Target, a bacterial DUF4286 domain-containing protein: MNLYEIWVDLAPGAKDRELISAIQNWLDHHVQNQTIETYRISRRKFGFGFAPLGEFHITIETSDLAQLDAAFSLTATRTGDVEHLHREVYSRVTNYHAALYRDFPDPQDMR

Starting minibinder: MREEEIERILEELEREVFPGLPPVKARVALRMAREILSINGARFPGAMFAFRDERGRLVARVREDHRLEVIR

A model of the two together, with the target as the first chain:
């Protein structure tokens, strides 16, 4: 699996339940189109350490890099539904951080 | 951050930070960078971002003046 990890805070004036609904609408669309495998939404319970991670954490799972590329390409086609779903999320967040992880060891290298 | 500034930064990233990557990997990296620049830059002035390699080492950052600094 490739793991696209996202951390965000609520934008000023945004509501947490509206943000979560927007994320679900956006990522359910990608699941339905098979451009991602699944996702998980988490909210910070405690935070310790050097740098503040955002209050909300989204994990997006794809089978490989090509699937993630297809997900980004679907957004880039600028169809009304995908562009709208994407904007409904990113108008409600600030402090966006992201990293891409992969399963380790790689399944194909297990031999 | 203005769209033309974002495009200039992405071109510099592709040329200076990601040369020689396989096309799919380069495309995904640049699209992730575009998301960060578009969201953070559009939400507050002077957005600064750090780009790190797979070992977590700082390889580039966008400064408050919207210029890319490549770390070498």
């Amino acid at each position: 699996m490739n793991l696209y990890e996202i951390w965000v805070d609520l934008a000023p004036g945004a509501k947490d339940r509206e943000l979560i609904s927007a994320i679900q609408n956006w990522l359910d669309h990608h699941v339905q189109n098979q451009t991602i495998e699944t996702y998980r939404i988490s909210r910070r319970k405690f935070g310790f350490g050097f740098a503040p991670l955002g209050e909300f954490h989204i994990t997006i799972e794809t089978s490989d890099l090509a699937q993630l590329d297809a997900a980004f390409s679907l957004t880039a086609t600028r169809t009304g539904d995908v562009e709208h779903l994407h904007r409904e999320v990113y108008s409600r967040v600030t402090n966006y951080h992201a990293a891409l992880y992969r399963d380790f060891p790689d399944p194909q290298d297990m031999r | 951050m203005r769209e033309e500034e974002i495009e200039r930064i992405l071109e510099e990233l592709e040329r200076e930070v990601f040369p020689g990557l396989p096309p799919v990997k380069a495309r995904v990296a640049l699209r992730m960078a575009r998301e960060i620049l578009s969201i953070n830059g559009a939400r507050f002035p002077g957005a600064m971002f750090a780009f790190r390699d797979e070992r977590g080492r700082l390889v580039a950052r966008v400064r408050e003046d919207h210029r890319l600094e490549v770390i070498r």

All structures and outcomes described here come from computation, and none has been measured.

## Variant 1

V28Y+F44L is disfavored by the calculation. In the starting binder, V28 on helix 2 nestles against target L65, L68 and D69, while loop residue F44 only grazes target T94 and N95. The variant cannot be placed reliably. Tyrosine may be too bulky for the valine site, although the substitutions are not tested separately.

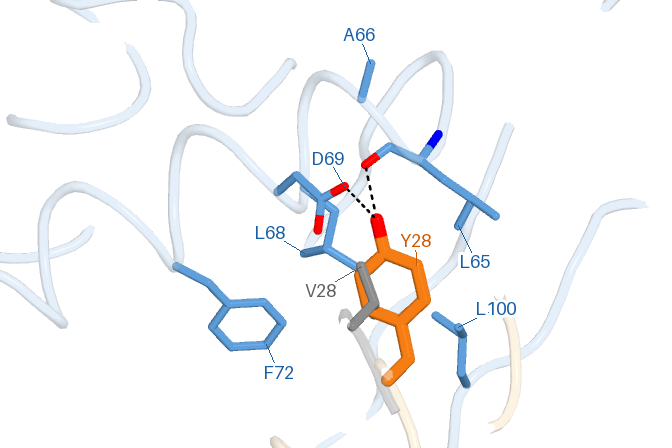
V28Y near target L65, L68 and D69, with the old side chain gray, the new one orange and target residues blue. Here and below, any dashes link polar atoms that lie close in one sampled model; the text counts only contacts that most of the models share.

## Variant 2

The calculation disfavors R27L+R31K. Binder R27 forms a salt bridge with target D69, and R31 lies against target F72 and hydrogen-bonds to S73. Leucine removes the charge, and lysine offers less reach and fewer hydrogen-bond donors than arginine. Either could matter, but the variant's placement is uncertain.

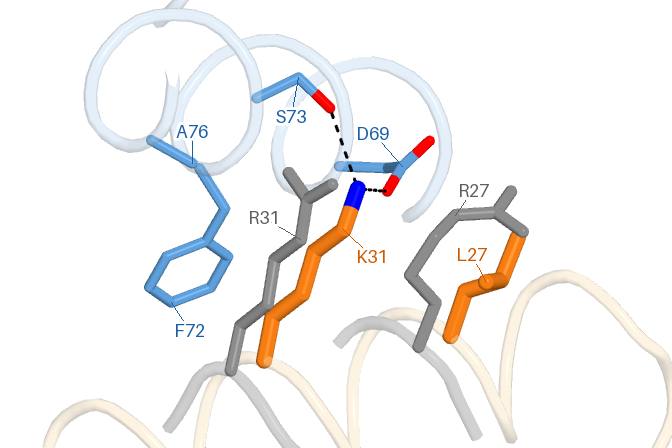
R27L and R31K beside target D69, F72 and S73.

## Variant 3

V28L+E35F+I39Y is strongly disfavored, with no dependable binding arrangement. It enlarges binder V28, removes the hydrogen bond from E35 to target H86, and puts a ring where I39 meets target Y90, V93 and Y96. The added bulk may keep helix 2 from seating.

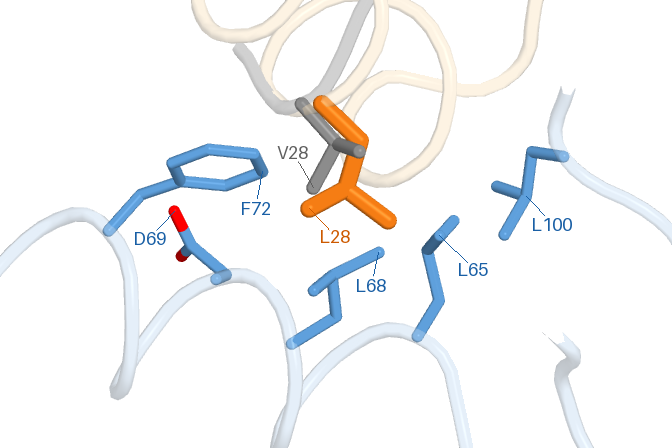
V28L near target L65, L68 and D69, with the variant overlaid on the earlier pose.

## Variant 4

R2T+A42E+F44S is favored and becomes the working design. Binder positions 2 and 42 make no consistent target contact before or after. The small, polar S44 brushes target N95, much as phenylalanine did, and binder R31 loses its contacts with target S73. These changes do not explain the gain.

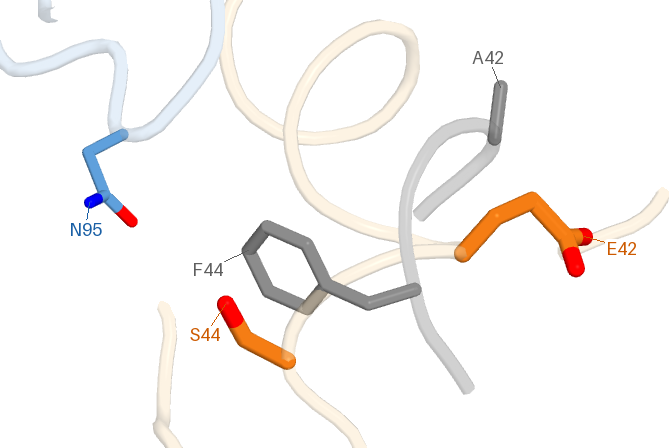
F44S and A42E with target N95, the old binder overlaid on the new pose.

## Variant 5

The calculation strongly disfavors V28I+M32Y+E35R+I39V. Binder M32 normally fills a largely hydrophobic site formed by target Y4, F72, A98, A99 and L100, which a rigid tyrosine may fit poorly. The variant also reverses the charge facing target H86 and resizes the aliphatic residues at binder positions 28 and 39. No reliable complex emerges, and the cause cannot be singled out.

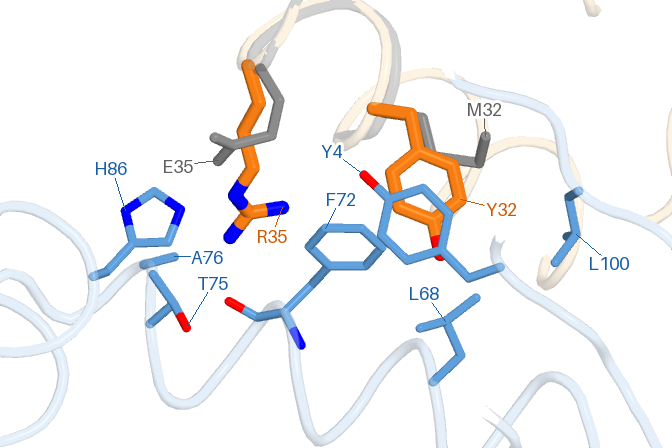
M32Y and E35R near target Y4, F72 and H86, with the variant overlaid on the earlier pose.

## Variant 6

M32L+R43Y is strongly disfavored, and its position on the target is unresolved. Leucine keeps binder position 32 hydrophobic but is shorter and branched, so shape may matter here. Tyrosine displaces binder R43, which hydrogen-bonds to the target V93 backbone and rests against T94.

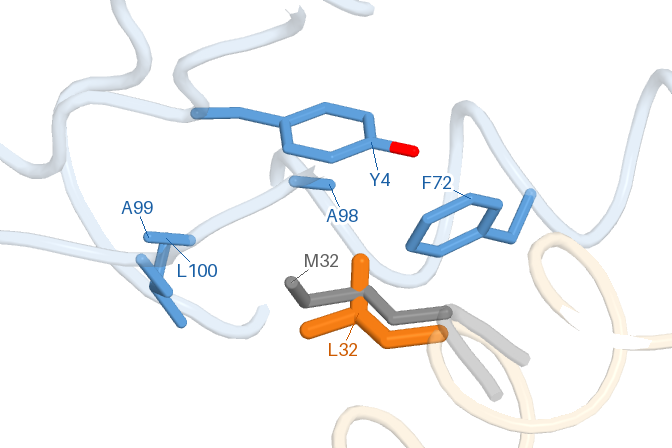
M32L among target Y4, F72, A99 and L100.

## Variant 7

With M32R+R43F, the calculation again goes strongly against the variant and finds no trustworthy placement. Arginine brings a charge into the hydrophobic site around target F72 and L100, where burial would be costly. At binder position 43, a phenylalanine side chain cannot hydrogen-bond to the target backbone.

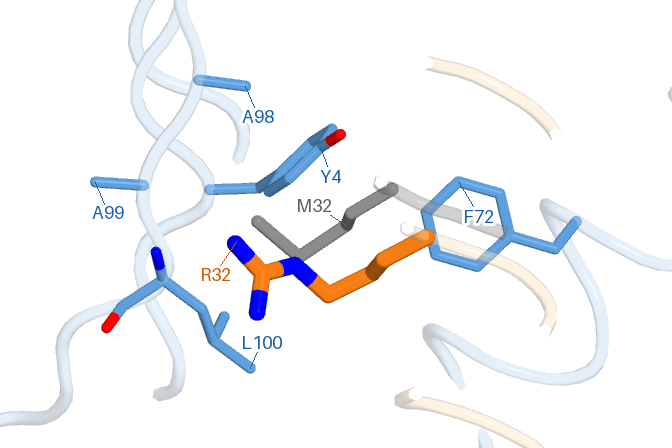
M32R among target Y4, F72, A99 and L100.

## Variant 8

M32W+I39F is strongly disfavored. Both substitutions put aromatic rings on the contact face of binder helix 2, in the methionine site and against target Y90 and Y96. The variant docks uncertainly, suggesting that extra hydrophobic area cannot make up for a poor fit.

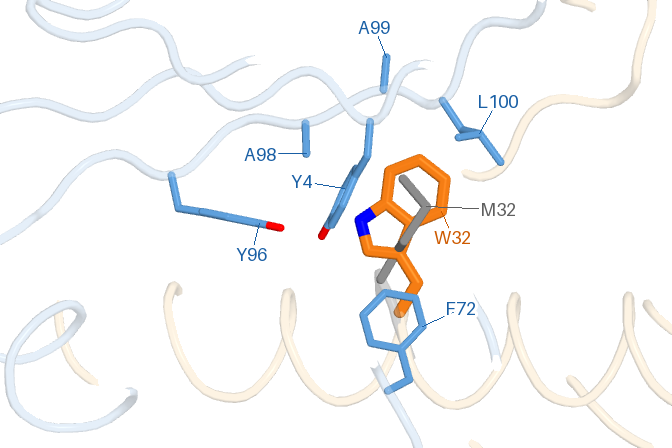
M32W near target Y4, F72, Y96 and L100.

## Variant 9

The calculation strongly disfavors K25I+N40L. Binder I25 retains lysine's contact with target L65. L40, however, loses touch with the target, whereas N40 lies against target Y96 and hydrogen-bonds to its backbone. That loss is a plausible cause. Binder R31 gains polar links to target D69 and S73, but binder positions 24, 35 and 43 lose contacts.

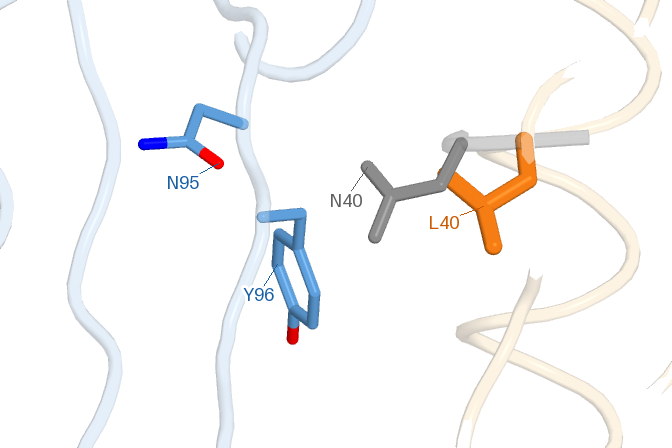
N40L beside target N95 and Y96.

## Variant 10

V24M+K25Y+V28N is disfavored. Binder M24 reaches target A66 as well as L65 and D69, and Y25 stays against L65. N28 still touches target L68 but now hydrogen-bonds to the L65 and D69 backbone, and binder R31 gains links to D69 and S73. The added contacts do not explain the result, though burying a polar amide in valine's place may be costly.

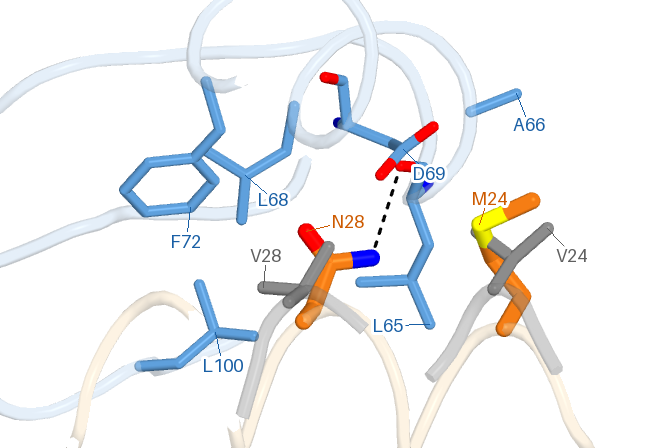
V28N and V24M near target L65, A66, L68 and D69.

## Variant 11

The calculation favors V24L+I36V, which is carried forward. The longer binder L24 adds target A66 to its contacts with L65 and D69, while the smaller V36 remains against target Y96. Binder R31 gains a salt bridge to target D69 and hydrogen bonds to the D69 backbone and S73. A better-seated helix may be responsible, but similar gains appear in variant 10, so they are not sufficient alone.

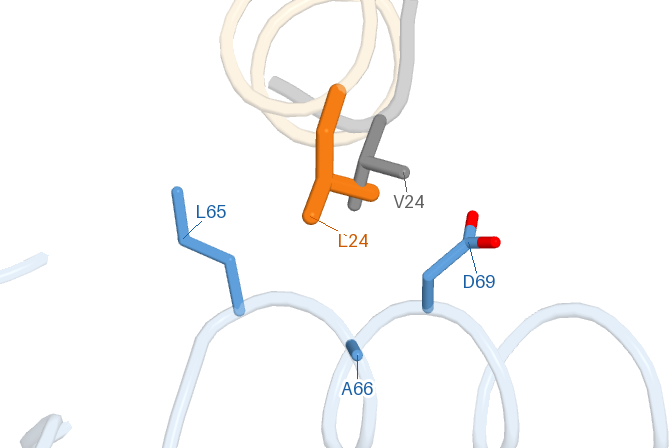
V24L against target L65, A66 and D69.

## Variant 12

V28T+R31L+V36S+N40G is strongly disfavored. Binder T28 only skims target L65, L68 and L100, and L31 touches D69 and F72 without arginine's polar bonds. S36 still meets target Y96, but G40 loses both the contact and the backbone hydrogen bond there. Binder K25 also leaves target L65. Together, these losses probably loosen helix 2.

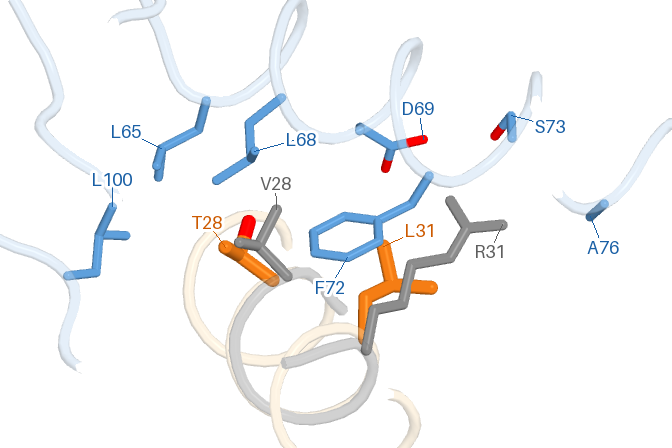
R31L and V28T near target L65, L68, D69 and F72.

## Variant 13

R27N+R31V+V36I+R43H is disfavored by the calculation. Binder N27 hydrogen-bonds to target D69 in place of the salt bridge, and V31 retains only target F72. I36 stays against target Y96, and H43 touches T94 rather than S91. Binder V28 also loses target L68. Removing the positive charges around D69 is a likely contributor.

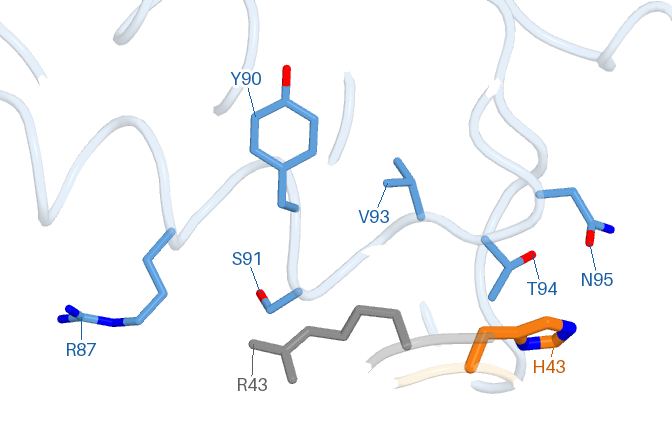
R43H near target Y90, S91, V93 and T94.

## Variant 14

E14A+S44F is favored and becomes the working design. Binder position 14, on helix 1, stays clear of the target. F44 trades serine's hydrogen bond to the target N95 backbone for contact with T94, and binder M32 regains target A98. Because the opposite substitution at 44 is part of favored variant 4, phenylalanine cannot simply be credited.

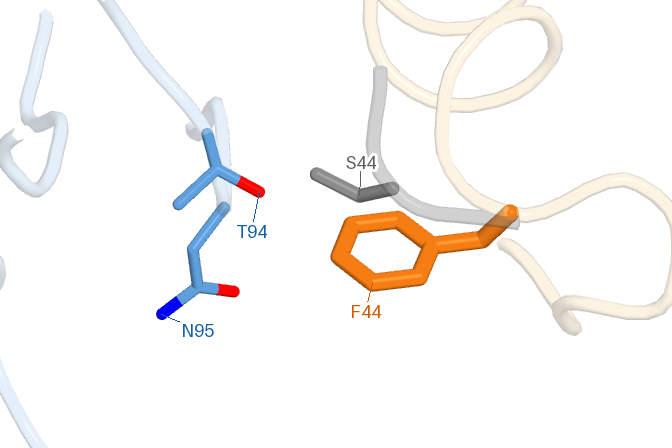
S44F beside target T94 and N95.

## Variant 15

The calculation disfavors R43Q+A47L. Binder R43 hydrogen-bonds to the backbone of target S91 and V93, whereas Q43 here only rests against T94. Binder loop position 47 makes no lasting target contact with either side chain. The lost hydrogen bonds may account for the decline.

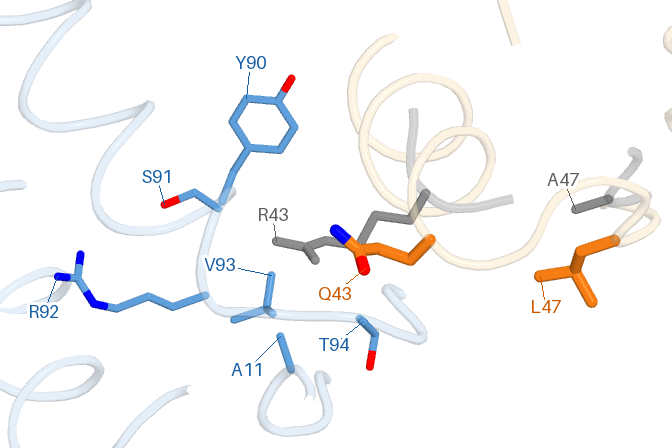
R43Q and A47L with target S91, V93 and T94.

## Variant 16

R43Q+F44S+A47L+F49T is favored and is adopted as the working design. Binder Q43 now keeps the backbone hydrogen bonds to target S91 and V93 while lying against Y90, S91 and T94. S44 hydrogen-bonds to the target N95 backbone, L47 grazes N95 and H97, and position 49 remains out of contact. Binder M32 loses target A98, and E35 loses Y96.

This variant differs from the previous one only by F44S+F49T. Removing those rings from the binder loop may let glutamine settle against the target.

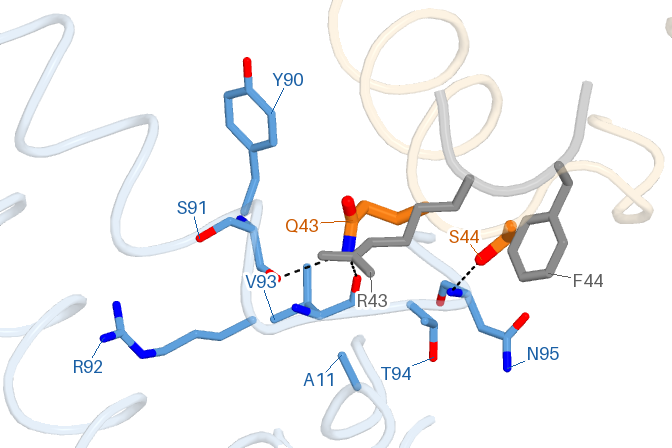
R43Q and F44S near target Y90, S91, V93, T94 and N95.

## Variant 17

E42G+L47Q is disfavored. Binder E42, which now forms a salt bridge with target R87, gives way to a glycine that makes no contact and may destabilize the helix. Q47 only brushes target P52, N95 and H97. Binder S44 also loses its hydrogen bond to target N95, and Q43 packs less against S91, suggesting that this end of the interface loosens.

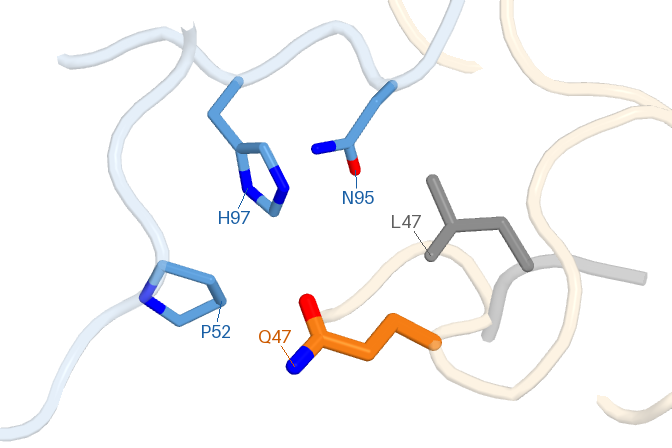
L47Q near target P52, N95 and H97.

## Variant 18

E12A+V59L is neither favored nor disfavored, and the working design is retained. Neither binder position, on helix 1 and strand 2 respectively, engages the target before or after. Binder Q43 loses its contact with target T94, to little apparent effect.

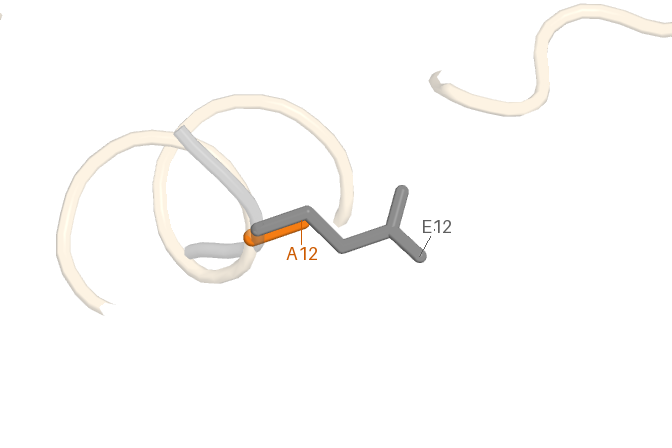
E12A, with no target residue close enough to be drawn.

## What the predictions favor

Variant 16 is the best design overall, strongly favored over the start and with a confidently predicted interface.

Final minibinder: MTEEEIERILEELAREVFPGLPPLKARVALRMAREVLSINGEQSPGLMTAFRDERGRLVARVREDHRLEVIR

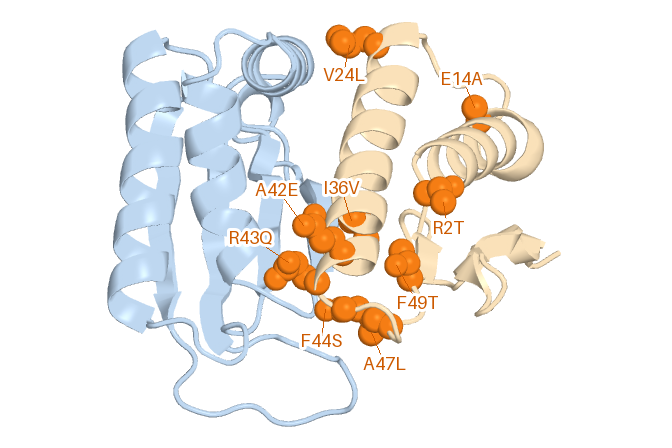
The final complex, with the target pale blue, the binder pale orange and side chains that differ from the start as orange spheres.

The predictions favor an interface carried by binder helix 2. Because substitutions always come in groups, the preferences at individual positions are inferences.

The hydrophobic contacts appear to need closely fitted, nonaromatic side chains. Binder L24 and V28 cover the target patch around L65, flexible M32 fills the site at Y4, F72, A99 and L100, and V36 and I39 meet Y96, with I39 also reaching Y90. Every variant that replaces V28, M32 or I39 is disfavored, even when the replacement is similar.

Polar residues complete the fit. The predictions favor binder R27 and R31 at target D69, E35 at H86 and E42 at R87. They also favor hydrogen bonds to the target backbone from binder N40 to Y96, Q43 to S91 and V93, and S44 to N95, with Q43 favored only alongside S44 and T49.

The changes to avoid are added bulk at binder positions 28, 32 and 39, polar or charged replacements for V28 and M32, loss of the arginines facing target D69, and side chains at binder positions 40 and 43 that give up the hydrogen bonds to the target backbone.